Mutations in an antibody Fv against a phosphopantetheine-binding protein

The binder covers a patch of short helices and adjoining loops on a phosphopantetheine-binding protein from an uncultured Aquimarina species. This surface mixes aromatic and aliphatic side chains with lysines. Nothing here has been measured: the structures are predictions, and every binding outcome is inferred from them.

Target sequence: QTDLEKALCDIWVSVLGIEQVGITDHFFKIGGNSILAMQLVHKISEQQSINIKVYDLFKFPTIKQLLEYTTKEESVEIPKLSERITPLSFSQQR

Starting Fv: VH: EVQLQESGAELMKPGASVKISCKATGYTVKESDHEWIKQRPGHSLEWIGEIDPKKGRTYYNEKVKGKVTFTADASSNTAYMQLSSLTSEDSAVYYCARTTDDNAYWGQGTTLTVSS VL: DIELTQSPATLSVTPGDSVSLSCRASQSDGAAVHWYQQKSHESPRLLIKYDFIRSSGIPSRFSGSGSGTDFTLSINSVETEDFGVYFCQQLYEQTSTFGGGTKLDIK

The predicted pose of the binder on its target:
């Protein structure tokens, strides 16, 4: 288990109020909900400087899946050269 | 501001293929996820799938696997959905949508009519 | 696969009535729902995201609630512009599902 994986487990534990969590535990099956998901994403942004969206957690609800998604964005060689540019969510107020 | 403009209505024969476009304004198409939704007259909305162009991934409803292909083109700032082997069951309105944590933006819909 | 059951199928009300629309998921894990309004010949409009958060520009008479498998859209004091069809959408991992809709009609 990497240091980042351990840090995310601690954040999961803190948000969910449970004793321990594994990196393959499904956030929403072990007590997560949409309110806690928002708190989780906020804590990850504060503590780990990883920019994820609430939407990402619903798509990738385990620590393992989420890190694979985040890591692949940073390390994947793709035909377009967009990997050097962190994709911005165009989450705009209307 | 942010807008999605879909291509115009299509009248097609069975067995043909069609490519529906969804042109983005106010953002870069390759930087957002896009969903595609089908609605037959008098029926509910049916999720077809999603393209994540940032990661180069597509996700399809199991029911449409092999029939539908999503692409996105940076030069035209347009997302596309191609439907192949058309049947009368493909006659519907097709929407593209961009969903973010803040809001959802929908195209106006493309009416596809498949008639023999 | 998650199935969403919306009830009732049709709800007839007088403007000024308050109503609740139900969306029930077949399983609770990974469930958050978005609520949409669709008027005749228009694209759906997002009302509520992630169970209870109003989308930008949505009047406060719309609210969402629920948890687990049972989700509710409430409209306090229905206005004439609110008539139409309401859909819930559930996000589940890399897939999504829509409910069958509730038609809100004028009595």
């Amino acid at each position: 288990q990497t240091d980042l994986e351990k840090a995310l487990c601690d954040i999961w534990v803190s948000v969910l109020g449970i004793e321990q969590v594994g990196i393959t535990d499904h956030f929403f099956k072990i007590g997560g909900n949409s309110i806690l998901a928002m708190q989780l994403v906020h804590k990850i942004s504060e503590q780990q400087s990883i920019n994820i969206k609430v939407y990402d957690l619903f798509k990738f609800p385990t620590i393992k899946q989420l890190l694979e998604y985040t890591t692949k964005e940073e390390s994947v060689e793709i035909p377009k050269l967009s990997e050097r540019i962190t994709p911005l969510s165009f989450s705009q107020q209307r | 501001e942010v807008q999605l403009q879909e291509s115009g209505a299509e009248l097609m024969k069975p067995g043909a293929s069609v490519k529906i476009s969804c042109k983005a304004t106010g953002y870069t198409v390759k930087e957002s996820d896009h969903e595609w939704i089908k609605q037959r007259p008098g029926h509910s909305l049916e999720w077809i799938g999603e393209i994540d162009p940032k990661k180069g991934r597509t996700y399809y409803n199991e029911k449409v696997k092999g029939k539908v292909t999503f692409t996105a083109d940076a030069s035209s700032n347009t997302a596309y959905m191609q439907l192949s082997s058309l049947t009368s069951e493909d006659s519907a309105v097709y929407y593209c949508a961009r969903t973010t944590d803040d809001n959802a933006y929908w195209g106006q819909g493309t009416t596809l009519t498949v008639s023999s | 696969d998650i199935e969403l059951t919306q009830s009732p199928a049709t709800l007839s009300v007088t403007p000024g009535d308050s109503v609740s629309l139900s969306c029930r998921a077949s399983q609770s894990d990974g469930a958050a729902v978005h609520w949409y309004q669709q008027k005749s010949h228009e694209s759906p409009r997002l009302l509520i995201k992630y169970d209870f958060i109003r989308s930008s520009g949505i009047p406060s008479r719309f609210s969402g609630s629920g948890s687990g498998t049972d989700f509710t859209l409430s409209i306090n004091s229905v206005e004439t512009e609110d008539f139409g069809v309401y859909f819930c959408q559930q996000l589940y991992e890399q897939t999504s599902t829509f409910g069958g809709g509730t038609k809100l009609d004028i009595k």

Binder residues carry H: for the heavy chain or L: for the light chain, and unprefixed residues belong to the target. Numbering runs sequentially along each chain and follows no antibody scheme. Each trial is made on, and compared with, the best design so far, called the parent sequence.

Trial 1. The variant with glutamine in place of H:Ala104 and serine in place of L:Asp29 should bind less tightly than the parent sequence. The CDR-H3 position has no steady contact either way. In CDR-L1, aspartate rests against Lys29, whereas serine only grazes His26 and Phe28, and the binder shifts. Losing an acid beside a lysine may be the cost, but the two mutations are not separated.

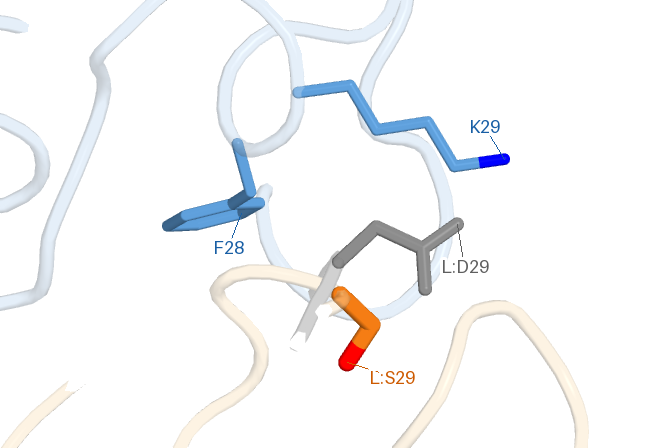
Serine in place of L:Asp29 near Phe28 and Lys29, with the old side chain gray, the new one orange and target residues blue. Only one of the repeated predictions is pictured each time, with dashes for its possible hydrogen bonds; the description keeps to bonds found in a majority of the models.

Trial 2. Relative to the parent sequence, arginine in place of H:Lys30 seems to leave predicted complex formation about the same. The pose moves, but neither side chain holds a contact from this CDR-H1 position, and the charge is conserved. Lysine stays.

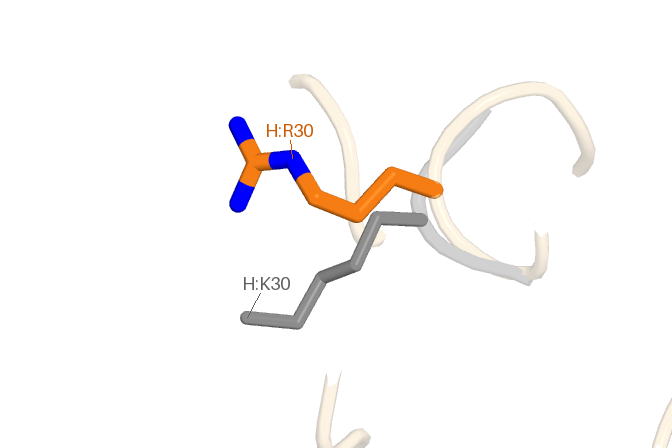
Arginine in place of H:Lys30, with the old binder laid onto the new pose and no target residue close enough to draw.

Trial 3. With glycine in place of both H:Lys54 and L:Glu93, the predicted affinity is lower. The CDR-H2 lysine has no steady contact to lose. The CDR-L3 glutamate hydrogen-bonds to His26 and lies against Pro61, while glycine keeps only the backbone bond with Phe58. The pose shifts and L:Tyr50 leaves Met38. The missing glutamate is the visible suspect, though either glycine could loosen its loop.

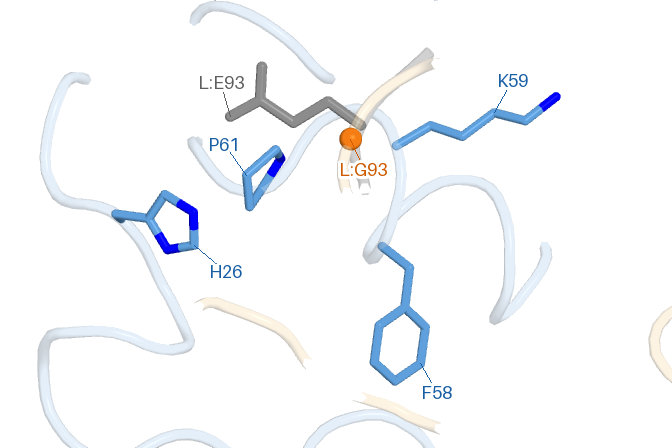
Glycine in place of L:Glu93, shown with His26, Phe58, Lys59 and Pro61.

Trial 4. Given alanine in place of H:Tyr59 and serine in place of L:Gly30, the binder is expected to bind more strongly. The old residues only brush the target, the CDR-H2 tyrosine at Lys59 and Phe60 and the CDR-L1 glycine at Phe28 and Phe58. Neither replacement makes a steady contact.

In the shifted pose, H:Arg57 settles against Phe60, trading a like-charge neighbor at Lys72 for another at Lys59. L:Gln94 exchanges its bond to the Lys59 backbone for packing against that residue. The benefit may lie in this reseating and cannot be assigned to either mutation. Both enter the parent sequence.

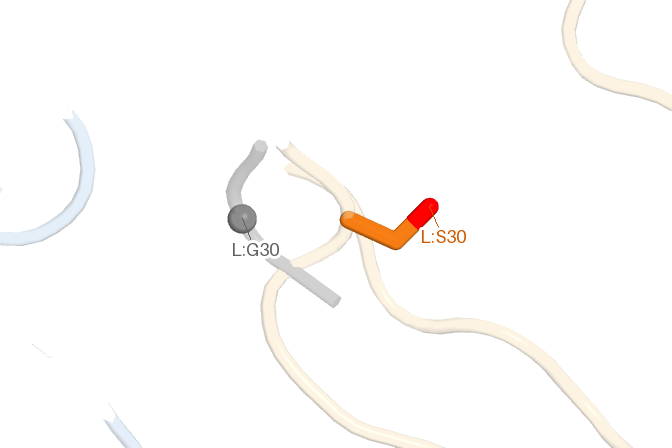
Serine in place of L:Gly30, with the old binder overlaid on the new pose and no target residue within drawing range.

Trial 5. With glycine in place of L:Glu93 alone, the computed affinity moves downward. The hydrogen bond to His26 disappears, and L:Gln94 stops packing against Lys59 and Phe60. Backbone bonds form from the glycine to Phe58 and from L:Gln94 to Lys59, apparently without compensating. The glutamate probably both engages the histidine and helps position its neighbor.

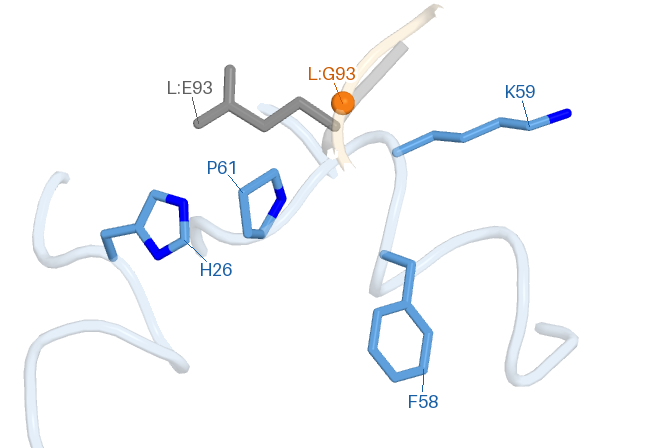
Glycine in place of L:Glu93, alongside His26, Phe58, Lys59 and Pro61.

Trial 6. For phenylalanine in place of L:Ile53, the predicted affinity is essentially unaltered. Both side chains lean on Met38 from CDR-L2, suggesting that the methionine accepts either hydrophobic shape. The pose shifts and H:Lys55 gains a bond to the Lys72 backbone, with no net benefit. Isoleucine stays.

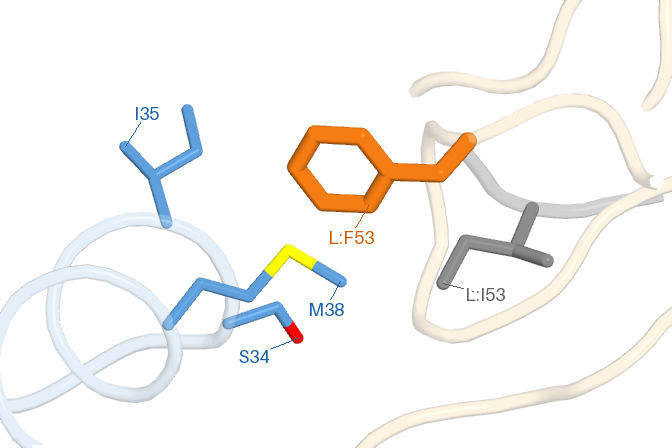
Phenylalanine in place of L:Ile53, shown with Ser34, Ile35 and Met38.

Trial 7. The variant with arginine in place of H:Lys55 and threonine in place of L:Gln94 should bind less tightly. In CDR-H2, arginine keeps the packing and backbone bond at Tyr69 but lies against Glu73 instead of Lys72. In CDR-L3, the shorter threonine hardly reaches Lys59 and Phe60, where glutamine packs. The binder also moves, and L:Tyr50 loses Tyr55. Either mutation could be responsible.

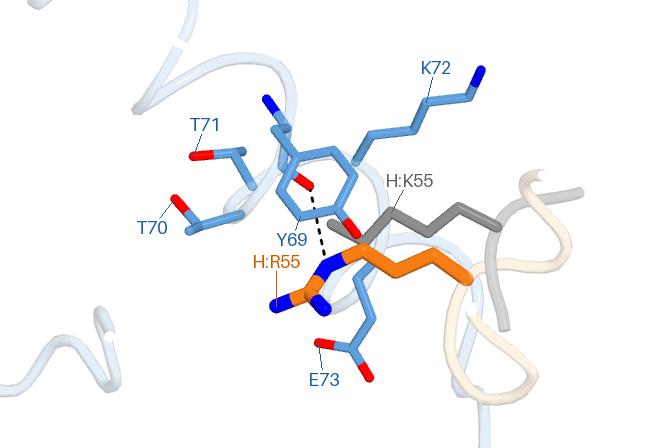
Arginine in place of H:Lys55 beside the stretch from Tyr69 to Glu73.

Trial 8. Relative to the parent sequence, lysine in place of L:Glu93 is predicted to disfavor complex formation. Lysine gives up the His26 bond and finds no steady partner. As the pose shifts, L:Leu91 gains Phe58 and L:Tyr50 loses Tyr55. Together with the glycine result, this suggests that His26 needs a hydrogen-bond acceptor here, which neither replacement side chain supplies.

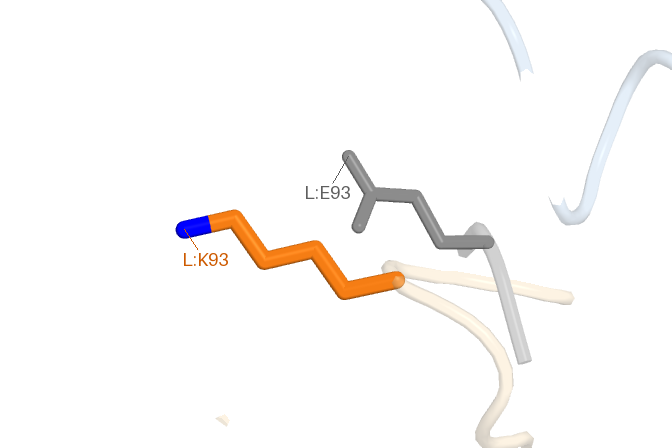
Lysine in place of L:Glu93, with the old binder superimposed on the new pose and no target residue near enough to show.

Trial 9. With aspartate in place of H:Ser32, the predicted affinity is higher. Serine makes no steady contact from CDR-H1, whereas aspartate forms a salt bridge with Lys53 and a hydrogen bond to Tyr55. Its neighbors join in: the H:Glu31 backbone bonds to Lys53, and H:Asp33 packs against Tyr55 and bonds to it through its backbone. L:Tyr50 loses its packing on Tyr55. The carboxylate appears to anchor the loop by pairing with an available positive charge, and it joins the parent sequence.

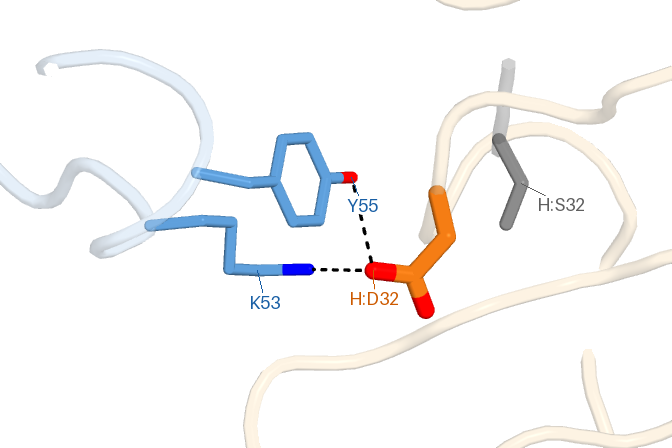
Aspartate in place of H:Ser32, shown with Lys53 and Tyr55.

Trial 10. Given phenylalanine in place of L:Gln94, the binder is expected to bind far less strongly. The ring keeps contact with Phe60 but loses Lys59. Across the interface, H:Asp33 loses its backbone bond to Tyr55, and H:Lys54 leaves Glu74 and Ser75 for Glu73, although L:Tyr50 regains Tyr55. A slender, flexible glutamine seems to span Lys59 and Phe60 in a way that a rigid ring cannot.

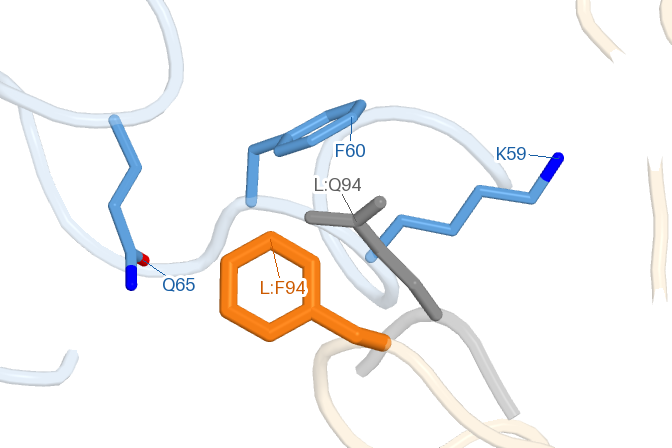
Phenylalanine in place of L:Gln94, near Lys59, Phe60 and Gln65.

Trial 11. With arginine in place of H:Lys55 and threonine in place of L:Gln94, now on the current parent sequence, the computed affinity moves downward. Lysine here bonds to the backbones of Tyr69, Thr70 and Lys72, and arginine keeps only the first. Threonine touches Phe60 but misses Lys59. The shifted CDR-H2 loses its backbone bonds to Ser75, while H:Arg57 gains Tyr69. Both sites give something up, so the cost cannot be divided between them.

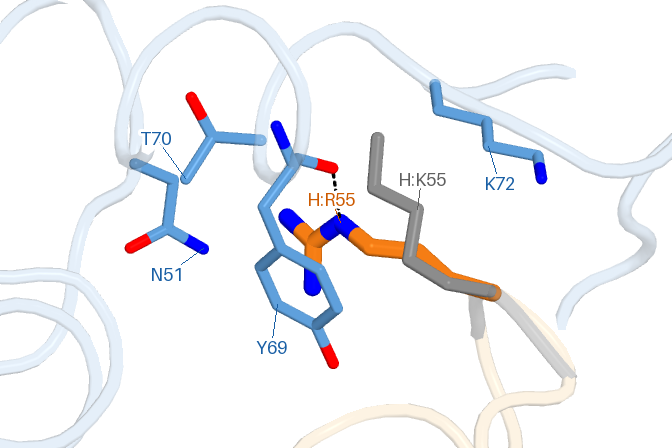
Arginine in place of H:Lys55 near Tyr69, Thr70 and Lys72, with the old binder laid onto the new pose.

Trial 12. For methionine in place of H:Lys55, the predicted affinity is severely compromised. Methionine still lies along Tyr69 and Lys72 but cannot donate the lysine's hydrogen bonds. The pose shifts and H:Asp33 loses Tyr55, and new salt bridges from H:Lys54 to Glu73 and Glu77 do not rescue it. The lysine's ammonium group probably caps the exposed backbone carbonyls where the Tyr69–Thr70 helix ends.

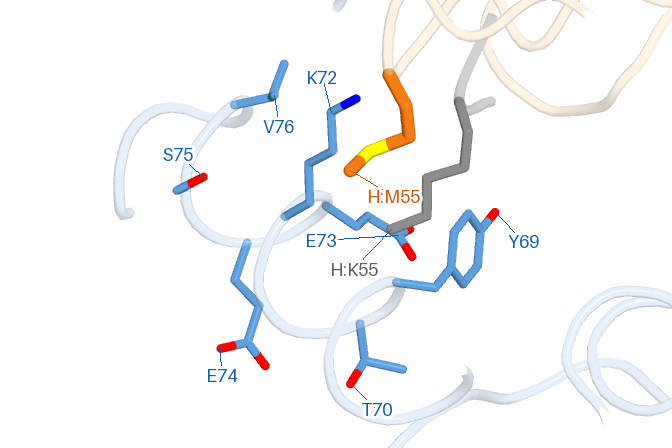
Methionine in place of H:Lys55, shown with Tyr69, Thr70 and Lys72 through Val76.

Trial 13. The variant with glycine in place of H:Lys54 should bind less tightly. In this parent sequence, the lysine lies against Glu74 and pairs its backbone with Ser75. Glycine scarcely touches Glu74, the pose moves, and H:Lys55 loses its bonds to Tyr69 and Thr70. Because even the backbone pairing goes, added flexibility may be unsettling the whole CDR-H2 tip.

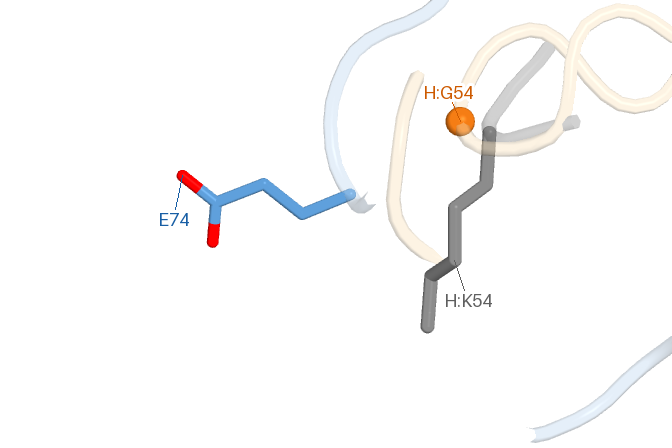
Glycine in place of H:Lys54 next to Glu74, with the old binder overlaid on the new pose.

Trial 14. Relative to the parent sequence, arginine in place of H:Lys30 seems to leave predicted complex formation largely unaffected. The position now hydrogen-bonds to the Ser75 backbone, and either basic side chain can do so. H:Lys54 adds a salt bridge to Glu74 without evident benefit. Lysine is retained.

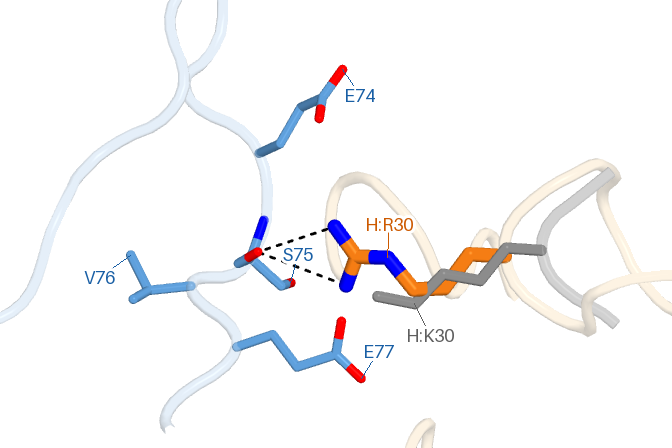
Arginine in place of H:Lys30 beside Glu74, Ser75, Val76 and Glu77.

Trial 15. With aspartate in place of L:Ala31 and threonine in place of L:Gln94, the predicted affinity is much lower. The CDR-L1 position makes no steady contact as either residue, while threonine loses both Lys59 and Phe60. The binder shifts, and CDR-H2 sheds bonds to Thr70 and Ser75. Threonine is never tested alone, and the contacts do not reveal what the aspartate contributes.

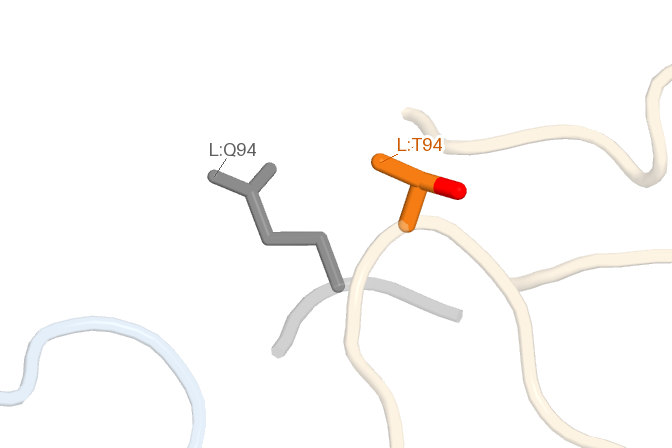
Threonine in place of L:Gln94, with the old binder laid onto the new pose and no target residue close enough to draw.

Trial 16. Given leucine in place of H:Asp33, the binder is expected to bind less strongly. Leucine still packs against Tyr55 and removes a like-charge approach to Asp56, but it forfeits the Lys59 salt bridge and the backbone bond to Tyr55. As the pose shifts, H:Glu31 and H:Asp32 also lose hydrogen bonds. Pairing with Lys59 appears to be worth more than relieving the repulsion.

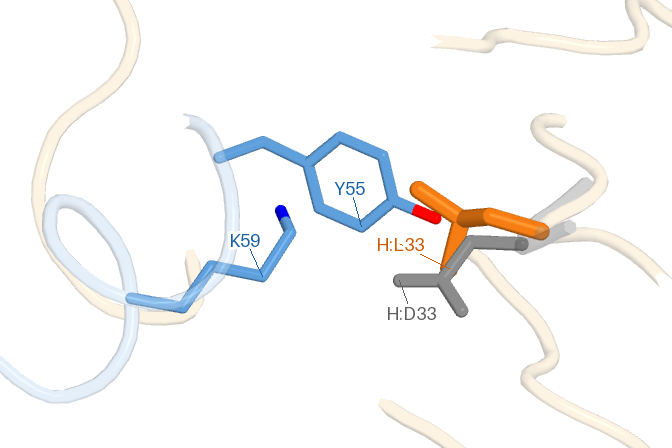
Leucine in place of H:Asp33 near Tyr55 and Lys59, with the old binder superimposed on the new pose.

Trial 17. With leucine in place of H:Lys55, the computed affinity moves sharply downward. Leucine nestles against Tyr69, Lys72, Glu73 and Val76 but makes none of the lysine's hydrogen bonds. H:Asp52 also loses its bond to Tyr69, while H:Lys54 turns from Glu74 to a salt bridge with Glu73. As with methionine, hydrophobic contact seems a poor substitute for a charged donor facing backbone carbonyls.

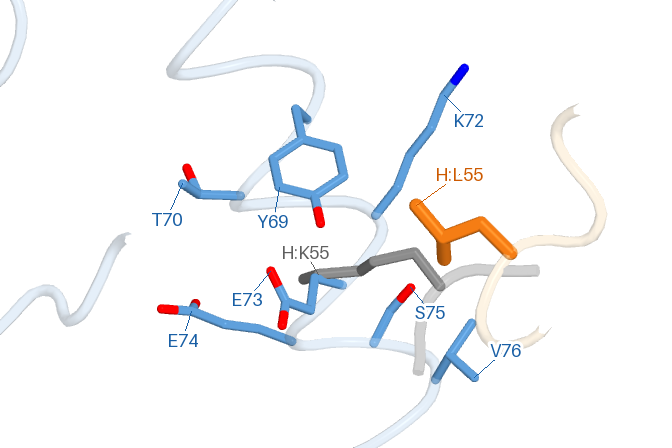
Leucine in place of H:Lys55, shown with Tyr69, Thr70 and Lys72 through Val76.

The best design is that of trial 9, with aspartate in place of H:Ser32, alanine in place of H:Tyr59 and serine in place of L:Gly30. It is predicted to bind better than the starting Fv, though its modelled interface is only moderately certain.

Final Fv: VH: EVQLQESGAELMKPGASVKISCKATGYTVKEDDHEWIKQRPGHSLEWIGEIDPKKGRTAYNEKVKGKVTFTADASSNTAYMQLSSLTSEDSAVYYCARTTDDNAYWGQGTTLTVSS VL: DIELTQSPATLSVTPGDSVSLSCRASQSDSAAVHWYQQKSHESPRLLIKYDFIRSSGIPSRFSGSGSGTDFTLSINSVETEDFGVYFCQQLYEQTSTFGGGTKLDIK

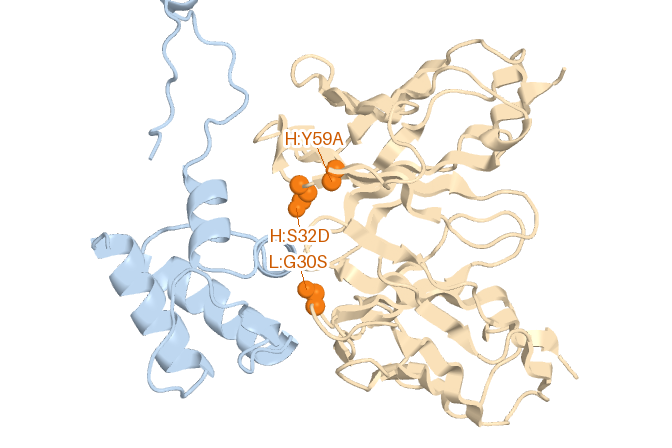
The final complex, with the target pale blue, the binder pale orange and side chains that differ from the start as orange spheres.

Against this target, the predictions favor acids facing the helical lysines: H:Asp32 for Lys53 and Tyr55, and H:Asp33 for Lys59, which H:Glu50 also engages. At the helix end around Tyr69, they favor H:Lys55 as a donor to the backbone, with H:Lys54 beside it holding Glu74 and Ser75. In CDR-L3, they favor an acceptor for His26 at L:Glu93 and a slender side chain across Lys59 and Phe60 at L:Gln94.

Met38 accepts isoleucine or phenylalanine at L:53, and H:30 takes lysine or arginine. H:Asp101, L:Tyr50, L:Asp51 and L:Phe52 also contact the target but are never varied. The predictions argue against hydrophobic replacements at H:33, H:55 and L:94, glycine at H:54 or L:93, and charge reversal at L:93. Threonine at L:94 and arginine at H:55 are also doubtful, although each appears only alongside another mutation.